# Substitutions in a minibinder against an Aha1 domain protein

The target was an Aha1 domain protein from Microbacteriaceae, or possibly a single domain of it.

Target sequence: MEHQMGTIARSGGQSTITHTRVIKTTPEDLWDAITNPERAARWLGALSVDLVKGGHYELVFDASDPDSRVEGIVLSCTPPRQLVATWSAPEESASRVSVTLSPCDDGTLLELVHAGLQPPASDTGHAAGWHIHLDQLMAGVERNQWQDLWGSFDQVHDAYVLRYTSLQDQ

The site combined a largely aromatic patch (Phe61, His126, Trp150, Phe153), acidic loops (Asp62, Asp65, Asp67, Glu91, Glu92) and helical surfaces around Ala121 and from Asp154 to Thr165. The starting binder, 67 residues long, met it with an N-terminal loop, its first two helices and the loop between them.

Starting sequence: MPMLSAEYIIRMARKAVATDLYNDEGLEYIYRIARRKSKTATPEQQAKLKELMDEIKAKLEERARRR

All structures and binding outcomes here are in silico predictions, not measurements. Each round was compared with the parent sequence, the best design up to that point.

## Round 1: Y22F

Y22F, in the binder's interhelical loop, was predicted to diminish binding. Tyr22 had hydrogen-bonded to the target's His157 and, through its backbone, to Gln170. Phe22 kept no stable contact, suggesting that the hydroxyl helped seat this loop. The substitution was dropped.

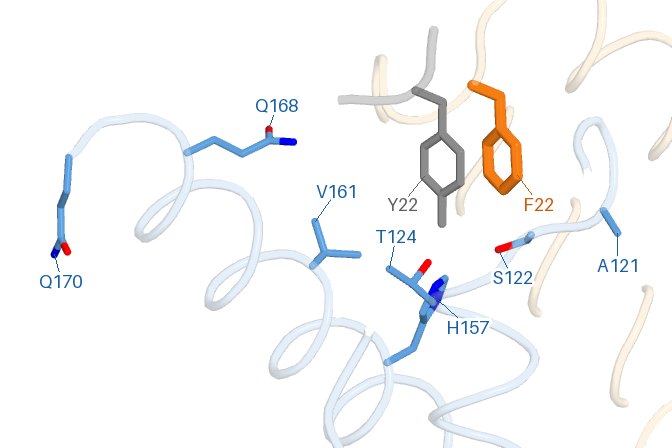
Y22F near the target's Ala121, His157 and Gln170, with the old side chain in gray, the new one in orange and target residues in blue. Here and below, any dashes link polar atoms that lie close in one sampled model; the text follows the consensus of the predictions, so the two can differ.

## Round 2: L21P

With L21P, the binder was predicted to bind much more weakly. Leu21, in the same loop, had rested against the target's Val161 and Thr165, whereas proline reached only Val161. Its short, rigid ring may have covered this surface poorly or distorted the loop. Leucine stayed.

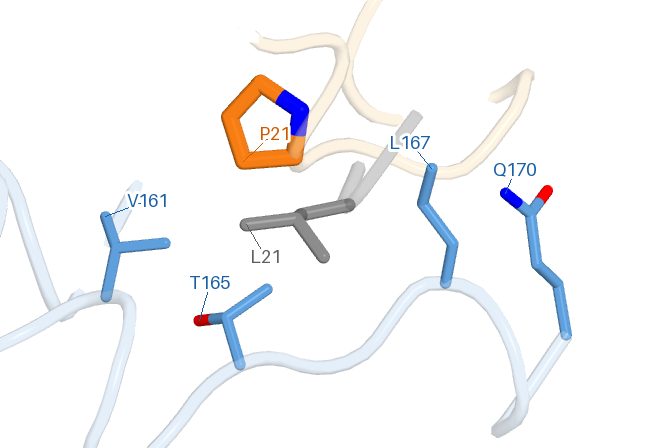
L21P beside the target's Val161 and Thr165.

## Round 3: L4I

L4I, in the N-terminal loop, underperformed in silico. Leu4 had lain against the target's Phe61 and Ser68, and isoleucine kept only Ser68. The two are similarly hydrophobic, but branching nearer the backbone probably spoiled the fit against the aromatic ring. The parent sequence stood.

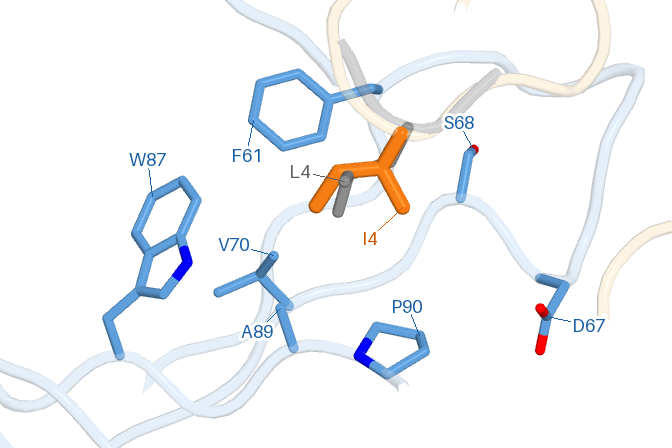
L4I with the target's Phe61, Asp67 and Ser68.

## Round 4: L4G and S5T

The predicted effect of L4G with S5T was negative. Gly4 lost the target's Phe61 and only grazed Asp65, Asp67 and Ser68, while Thr5 touched Asp62 as serine had. The missing leucine side chain was the likelier cause, although the substitutions were not tested separately. Neither was kept.

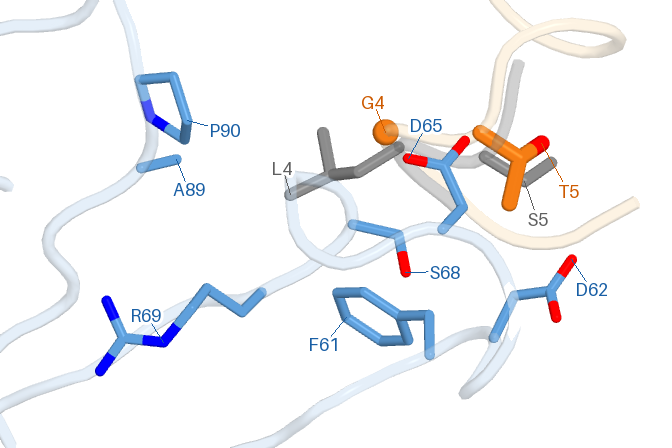
L4G and S5T near the target's Phe61, Asp62 and Ser68.

## Round 5: M3S

M3S was predicted to diminish binding sharply. The binder's Met3 had nestled among the target's Phe61, His126, Gly129, Trp130 and His133, and with serine the complex could not be modelled reliably. A small polar side chain presumably could not fill this aromatic pocket, and methionine was retained.

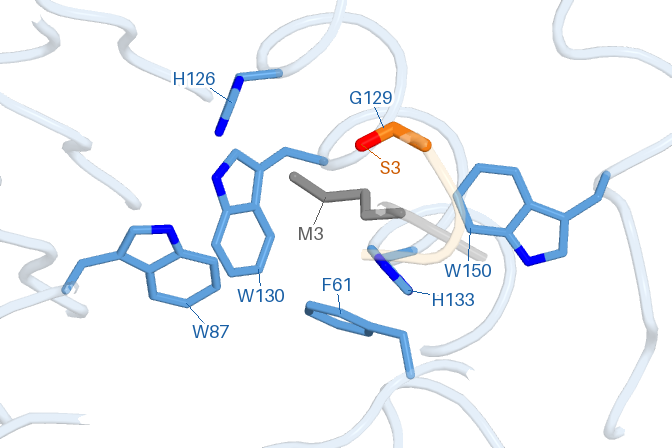
M3S among the target's Phe61, His126, Trp130 and His133.

## Round 6: K15F and L21G

The variant carrying K15F and L21G was predicted to bind more weakly. In the binder's first helix, Lys15 had touched the target's His157 and formed a salt bridge with Asp158. Phe15 lay against both and Val161, without the charge pairing. Gly21 only brushed Val161 and Thr165, which leucine had covered. Either loss could have mattered, and the pair was discarded.

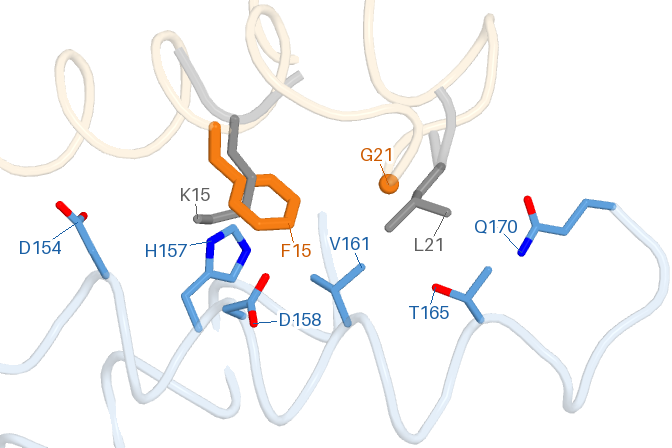
K15F and L21G along the target's His157, Asp158, Val161 and Thr165.

## Round 7: L21P and K37M

L21P together with K37M underperformed badly in silico. The variant had no trustworthy placement on the target. Lys37, in the binder's second helix, had formed salt bridges with the target's Asp65 and Asp67, which neutral methionine cannot do. However, L21P alone had already carried a large predicted penalty, so the cost of K37M remained unknown. Both were rejected.

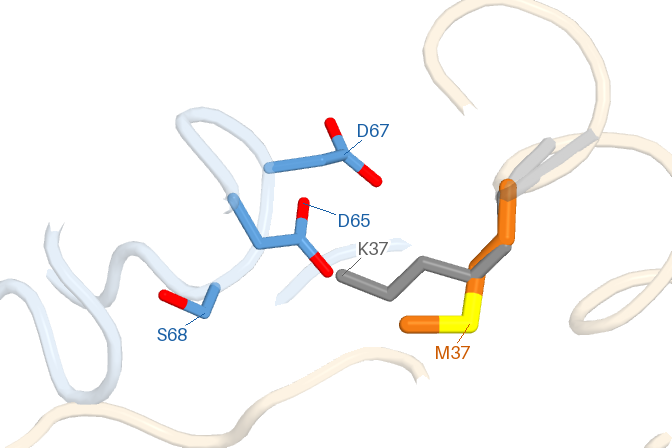
K37M, overlaid on the parent's pose, near the target's Asp65, Asp67 and Ser68.

## Round 8: M3I and A6H

For M3I with A6H, the predicted effect was strongly negative. Ile3 kept most of methionine's pocket but lost the target's His126. His6, in the first helix, touched and hydrogen-bonded to the target's Asp65, which Ala6 had bonded through its backbone. Elsewhere, the binder's Lys37 lost its salt bridge to Asp67. A branched residue may have fitted the pocket poorly, but histidine could also have been responsible. The parent sequence was unchanged.

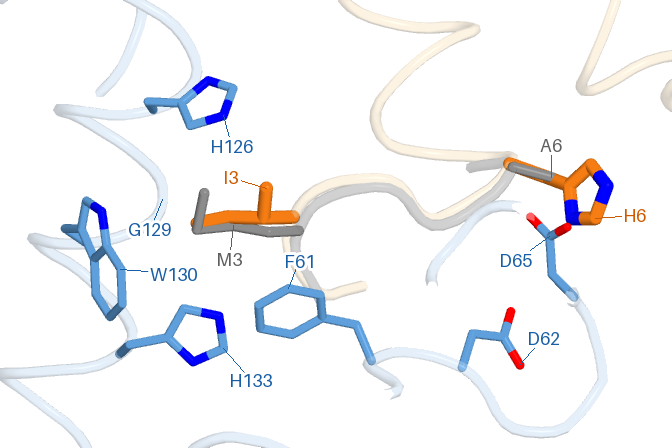
M3I and A6H with the target's Phe61, Asp65, His126 and Trp130.

## Round 9: P2Q and K15I

P2Q with K15I was predicted to boost binding. Pro2 had leaned on the target's Phe61, Asp62 and Trp150, whereas the amide of Gln2 hydrogen-bonded to the Phe61 backbone. Ile15 traded lysine's contacts with the target's His157 and Asp158 for a hydrophobic one with Val161. The binder's Met3 also reached Trp150, and its Arg11 gained hydrogen bonds to His157 and the Asp154 backbone. Neither substitution could be credited alone, and the double variant became the parent sequence.

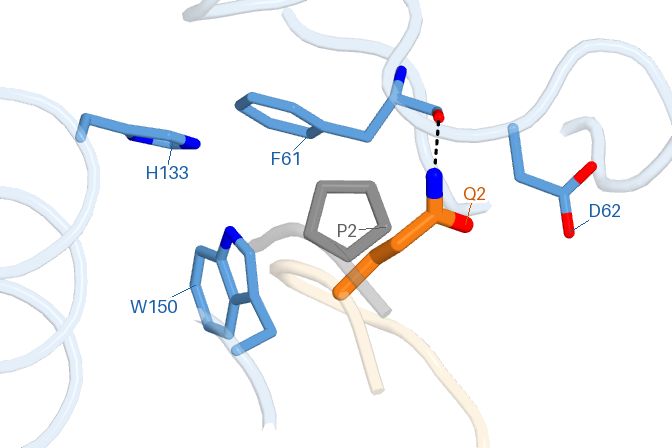
P2Q beside the target's Phe61, Asp62 and Trp150.

## Round 10: M3Q and G26W

The binder with M3Q and G26W was predicted to bind far more weakly. No dependable complex emerged. Glutamine put a polar group where Met3 had met the target's Phe61, His126 and Trp150. Tryptophan added bulk to the second helix, where Gly26 had just skimmed the target's Ala121. A poorly filled pocket, crowding or both could explain the result, and neither substitution was kept.

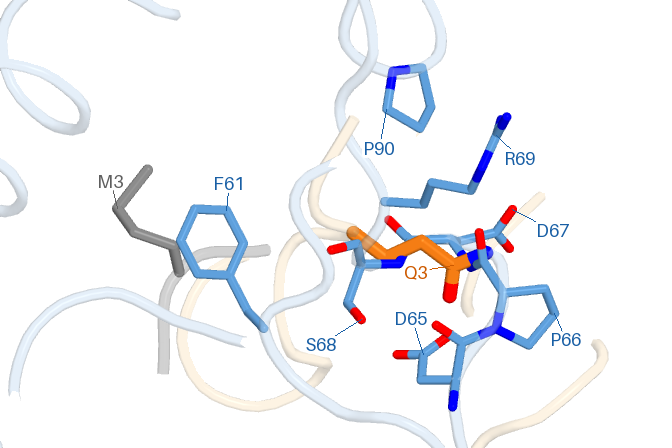
M3Q, overlaid on the parent's pose, with the target's Phe61, Asp67 and Ser68.

## Round 11: R11L and Y29K

R11L with Y29K was predicted to diminish binding greatly. The variant's position on the target was uncertain. Arg11, in the first helix, had lain against the target's Phe153 and formed salt bridges with Asp154 and Asp158, which leucine cannot make. Tyr29, in the second, had spanned the target's Glu91, Glu92, Ala121 and Ser122, hydrogen-bonding to Glu92. Lysine matched the nearby acids in principle but lacked the broad ring. The two effects could not be separated, and both original residues stayed.

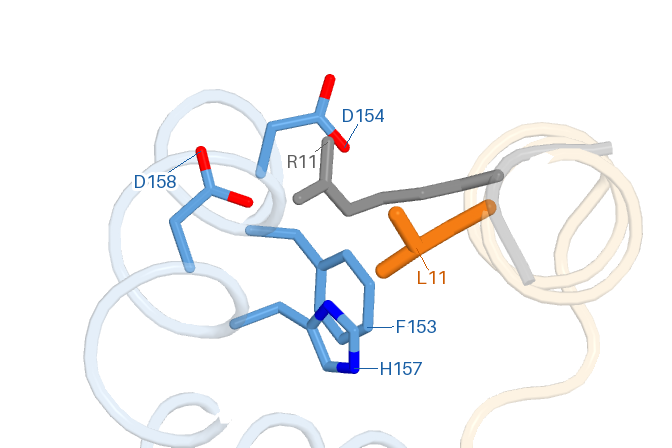
R11L facing the target's Phe153, Asp154, His157 and Asp158.

## Round 12: R63N

The predicted effect of R63N was essentially neutral. Neither arginine nor asparagine at this position in the binder's third helix made a lasting contact with the target, which probably explained the indifference. Arg63 was retained.

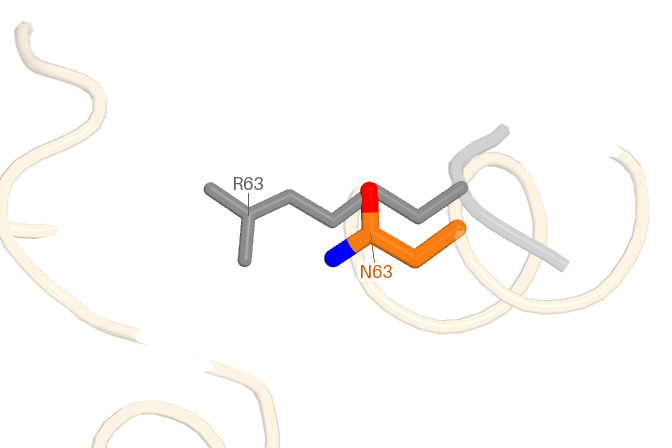
R63N, with no target residue close enough to be drawn.

## Round 13: L21F

L21F outperformed the parent sequence in silico. In that parent, Leu21 had touched only the target's Thr165, whereas Phe21 settled against Thr124 and Val161. The large ring plausibly bridged these two helical stretches in a way that leucine, proline and glycine could not. Elsewhere, the binder's Ile15 lost Val161, while its Lys37 gained a salt bridge to Asp67 and its Thr40 a hydrogen bond to Asp65. L21F was carried forward.

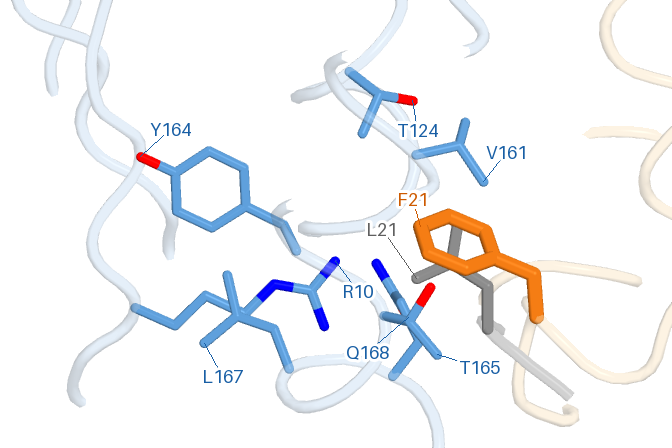
L21F among the target's Thr124, Val161, Tyr164 and Thr165.

## Round 14: L4I

On the updated parent sequence, L4I was predicted to bind much more weakly. Ile4 again lost the target's Phe61, touching Asp67 and Ser68 instead. The binder's Met1, Gln2 and Met3 also lost the target's Phe153, Asp62 and Trp150, respectively, suggesting that leucine's shape helped position the whole N-terminal loop. Leu4 stayed.

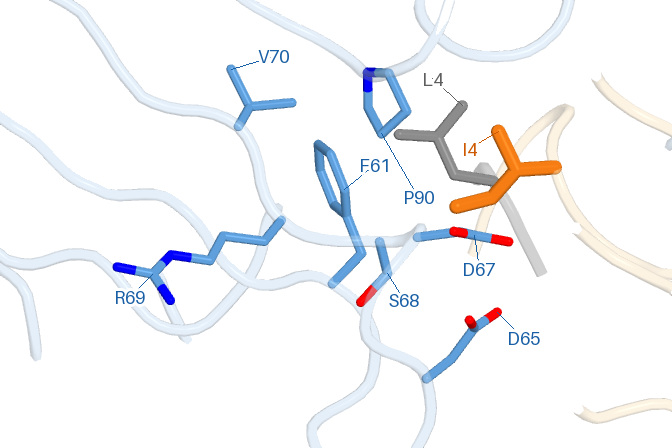
L4I near the target's Phe61, Asp67 and Ser68.

## Round 15: R32W

R32W had a large negative predicted effect. Arg32, in the second helix, had held the target's Glu91 through packing, a salt bridge and a hydrogen bond to its backbone. With tryptophan, no binding mode could be assigned with confidence. A bulky, neutral ring was probably a poor partner for this acidic loop, and arginine was kept.

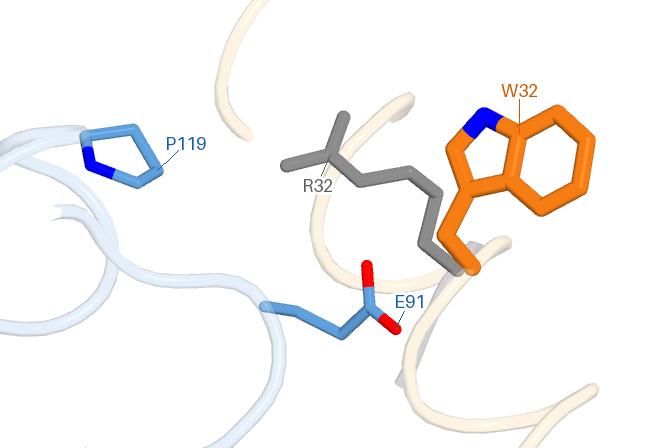
R32W, overlaid on the parent's pose, beside the target's Glu91 and Pro119.

## Round 16: E25F and K37A

E25F with K37A underperformed by a wide margin in silico. The variant yielded no reliable complex. Glu25, in the second helix, had rested on the target's Pro119, where phenylalanine may have been too bulky. Alanine could not replace the salt bridges from Lys37 to the target's Asp65 and Asp67. Either could have been decisive, and both were dropped.

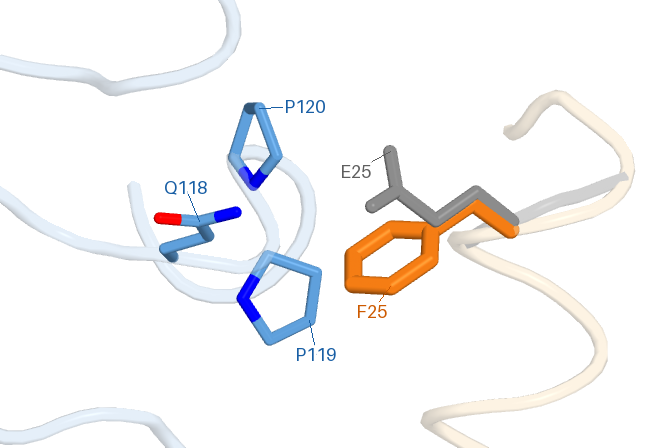
E25F, overlaid on the parent's pose, next to the target's Gln118, Pro119 and Pro120.

## Round 17: G26I and T40K

G26I with T40K, both in the second helix, was predicted to diminish binding severely. Its placement could not be established. Isoleucine may have crowded the target's Ala121, as tryptophan may have done earlier. Lysine replaced a threonine that had hydrogen-bonded to the target's Asp65, and its complementary charge did not rescue the pair. Neither was isolated or kept.

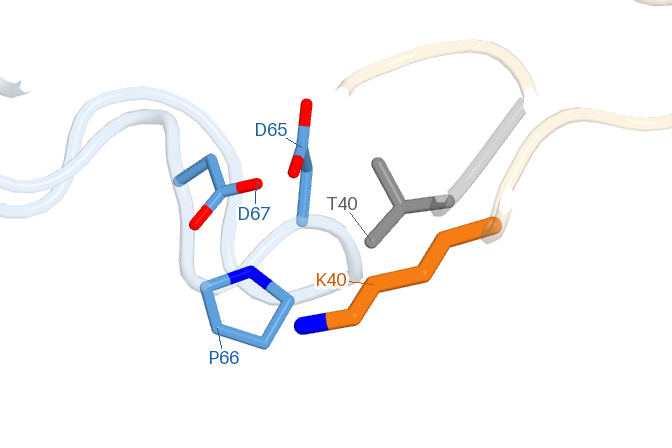
T40K near the target's Asp65, Pro66 and Asp67.

## The resulting design

The best design came from round 13 and carried P2Q, K15I and L21F. It was predicted to bind far more tightly than the starting binder, with a confidently modelled interface.

Final sequence: MQMLSAEYIIRMARIAVATDFYNDEGLEYIYRIARRKSKTATPEQQAKLKELMDEIKAKLEERARRR

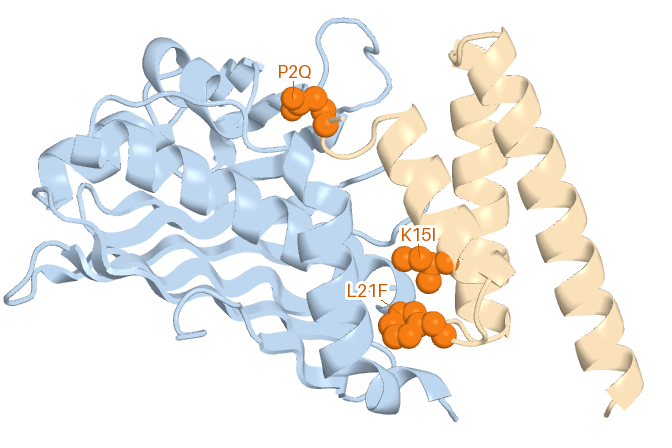
The whole final complex, with the target in pale blue, the binder in pale orange and side chains that differ from the start as orange spheres.

## What this target wants from a binder

The predictions favored a hydrophobic N-terminal anchor, with the binder's Met3 against the target's Phe61, His126 and Trp150, and its Leu4 against Phe61 and Ser68. In the interhelical loop, they favored a large aromatic residue at position 21, reaching the target's Thr124 and Val161, and tyrosine over phenylalanine at 22. Gln2 and Ile15 were supported only as a pair, and Ile15 made no steady contact in the final model.

Along the acidic surfaces, the predictions favored positive side chains, most clearly the binder's Arg32 against the target's Glu91. Its Arg11 (against Asp154 and Asp158), Lys37 (against Asp65 and Asp67) and the broad ring of Tyr29 also appeared worth keeping, though they were changed only in pairs. The binder's Met1, Tyr8 and Arg36 contributed contacts but went untested.

The predictions argued against serine at binder position 3, isoleucine at 4, proline at 21 and tryptophan at 32. On paired evidence alone, they also cautioned against other replacements for Met3, glycine at 4 or 21, added bulk at 25 or 26, and lysine at 40.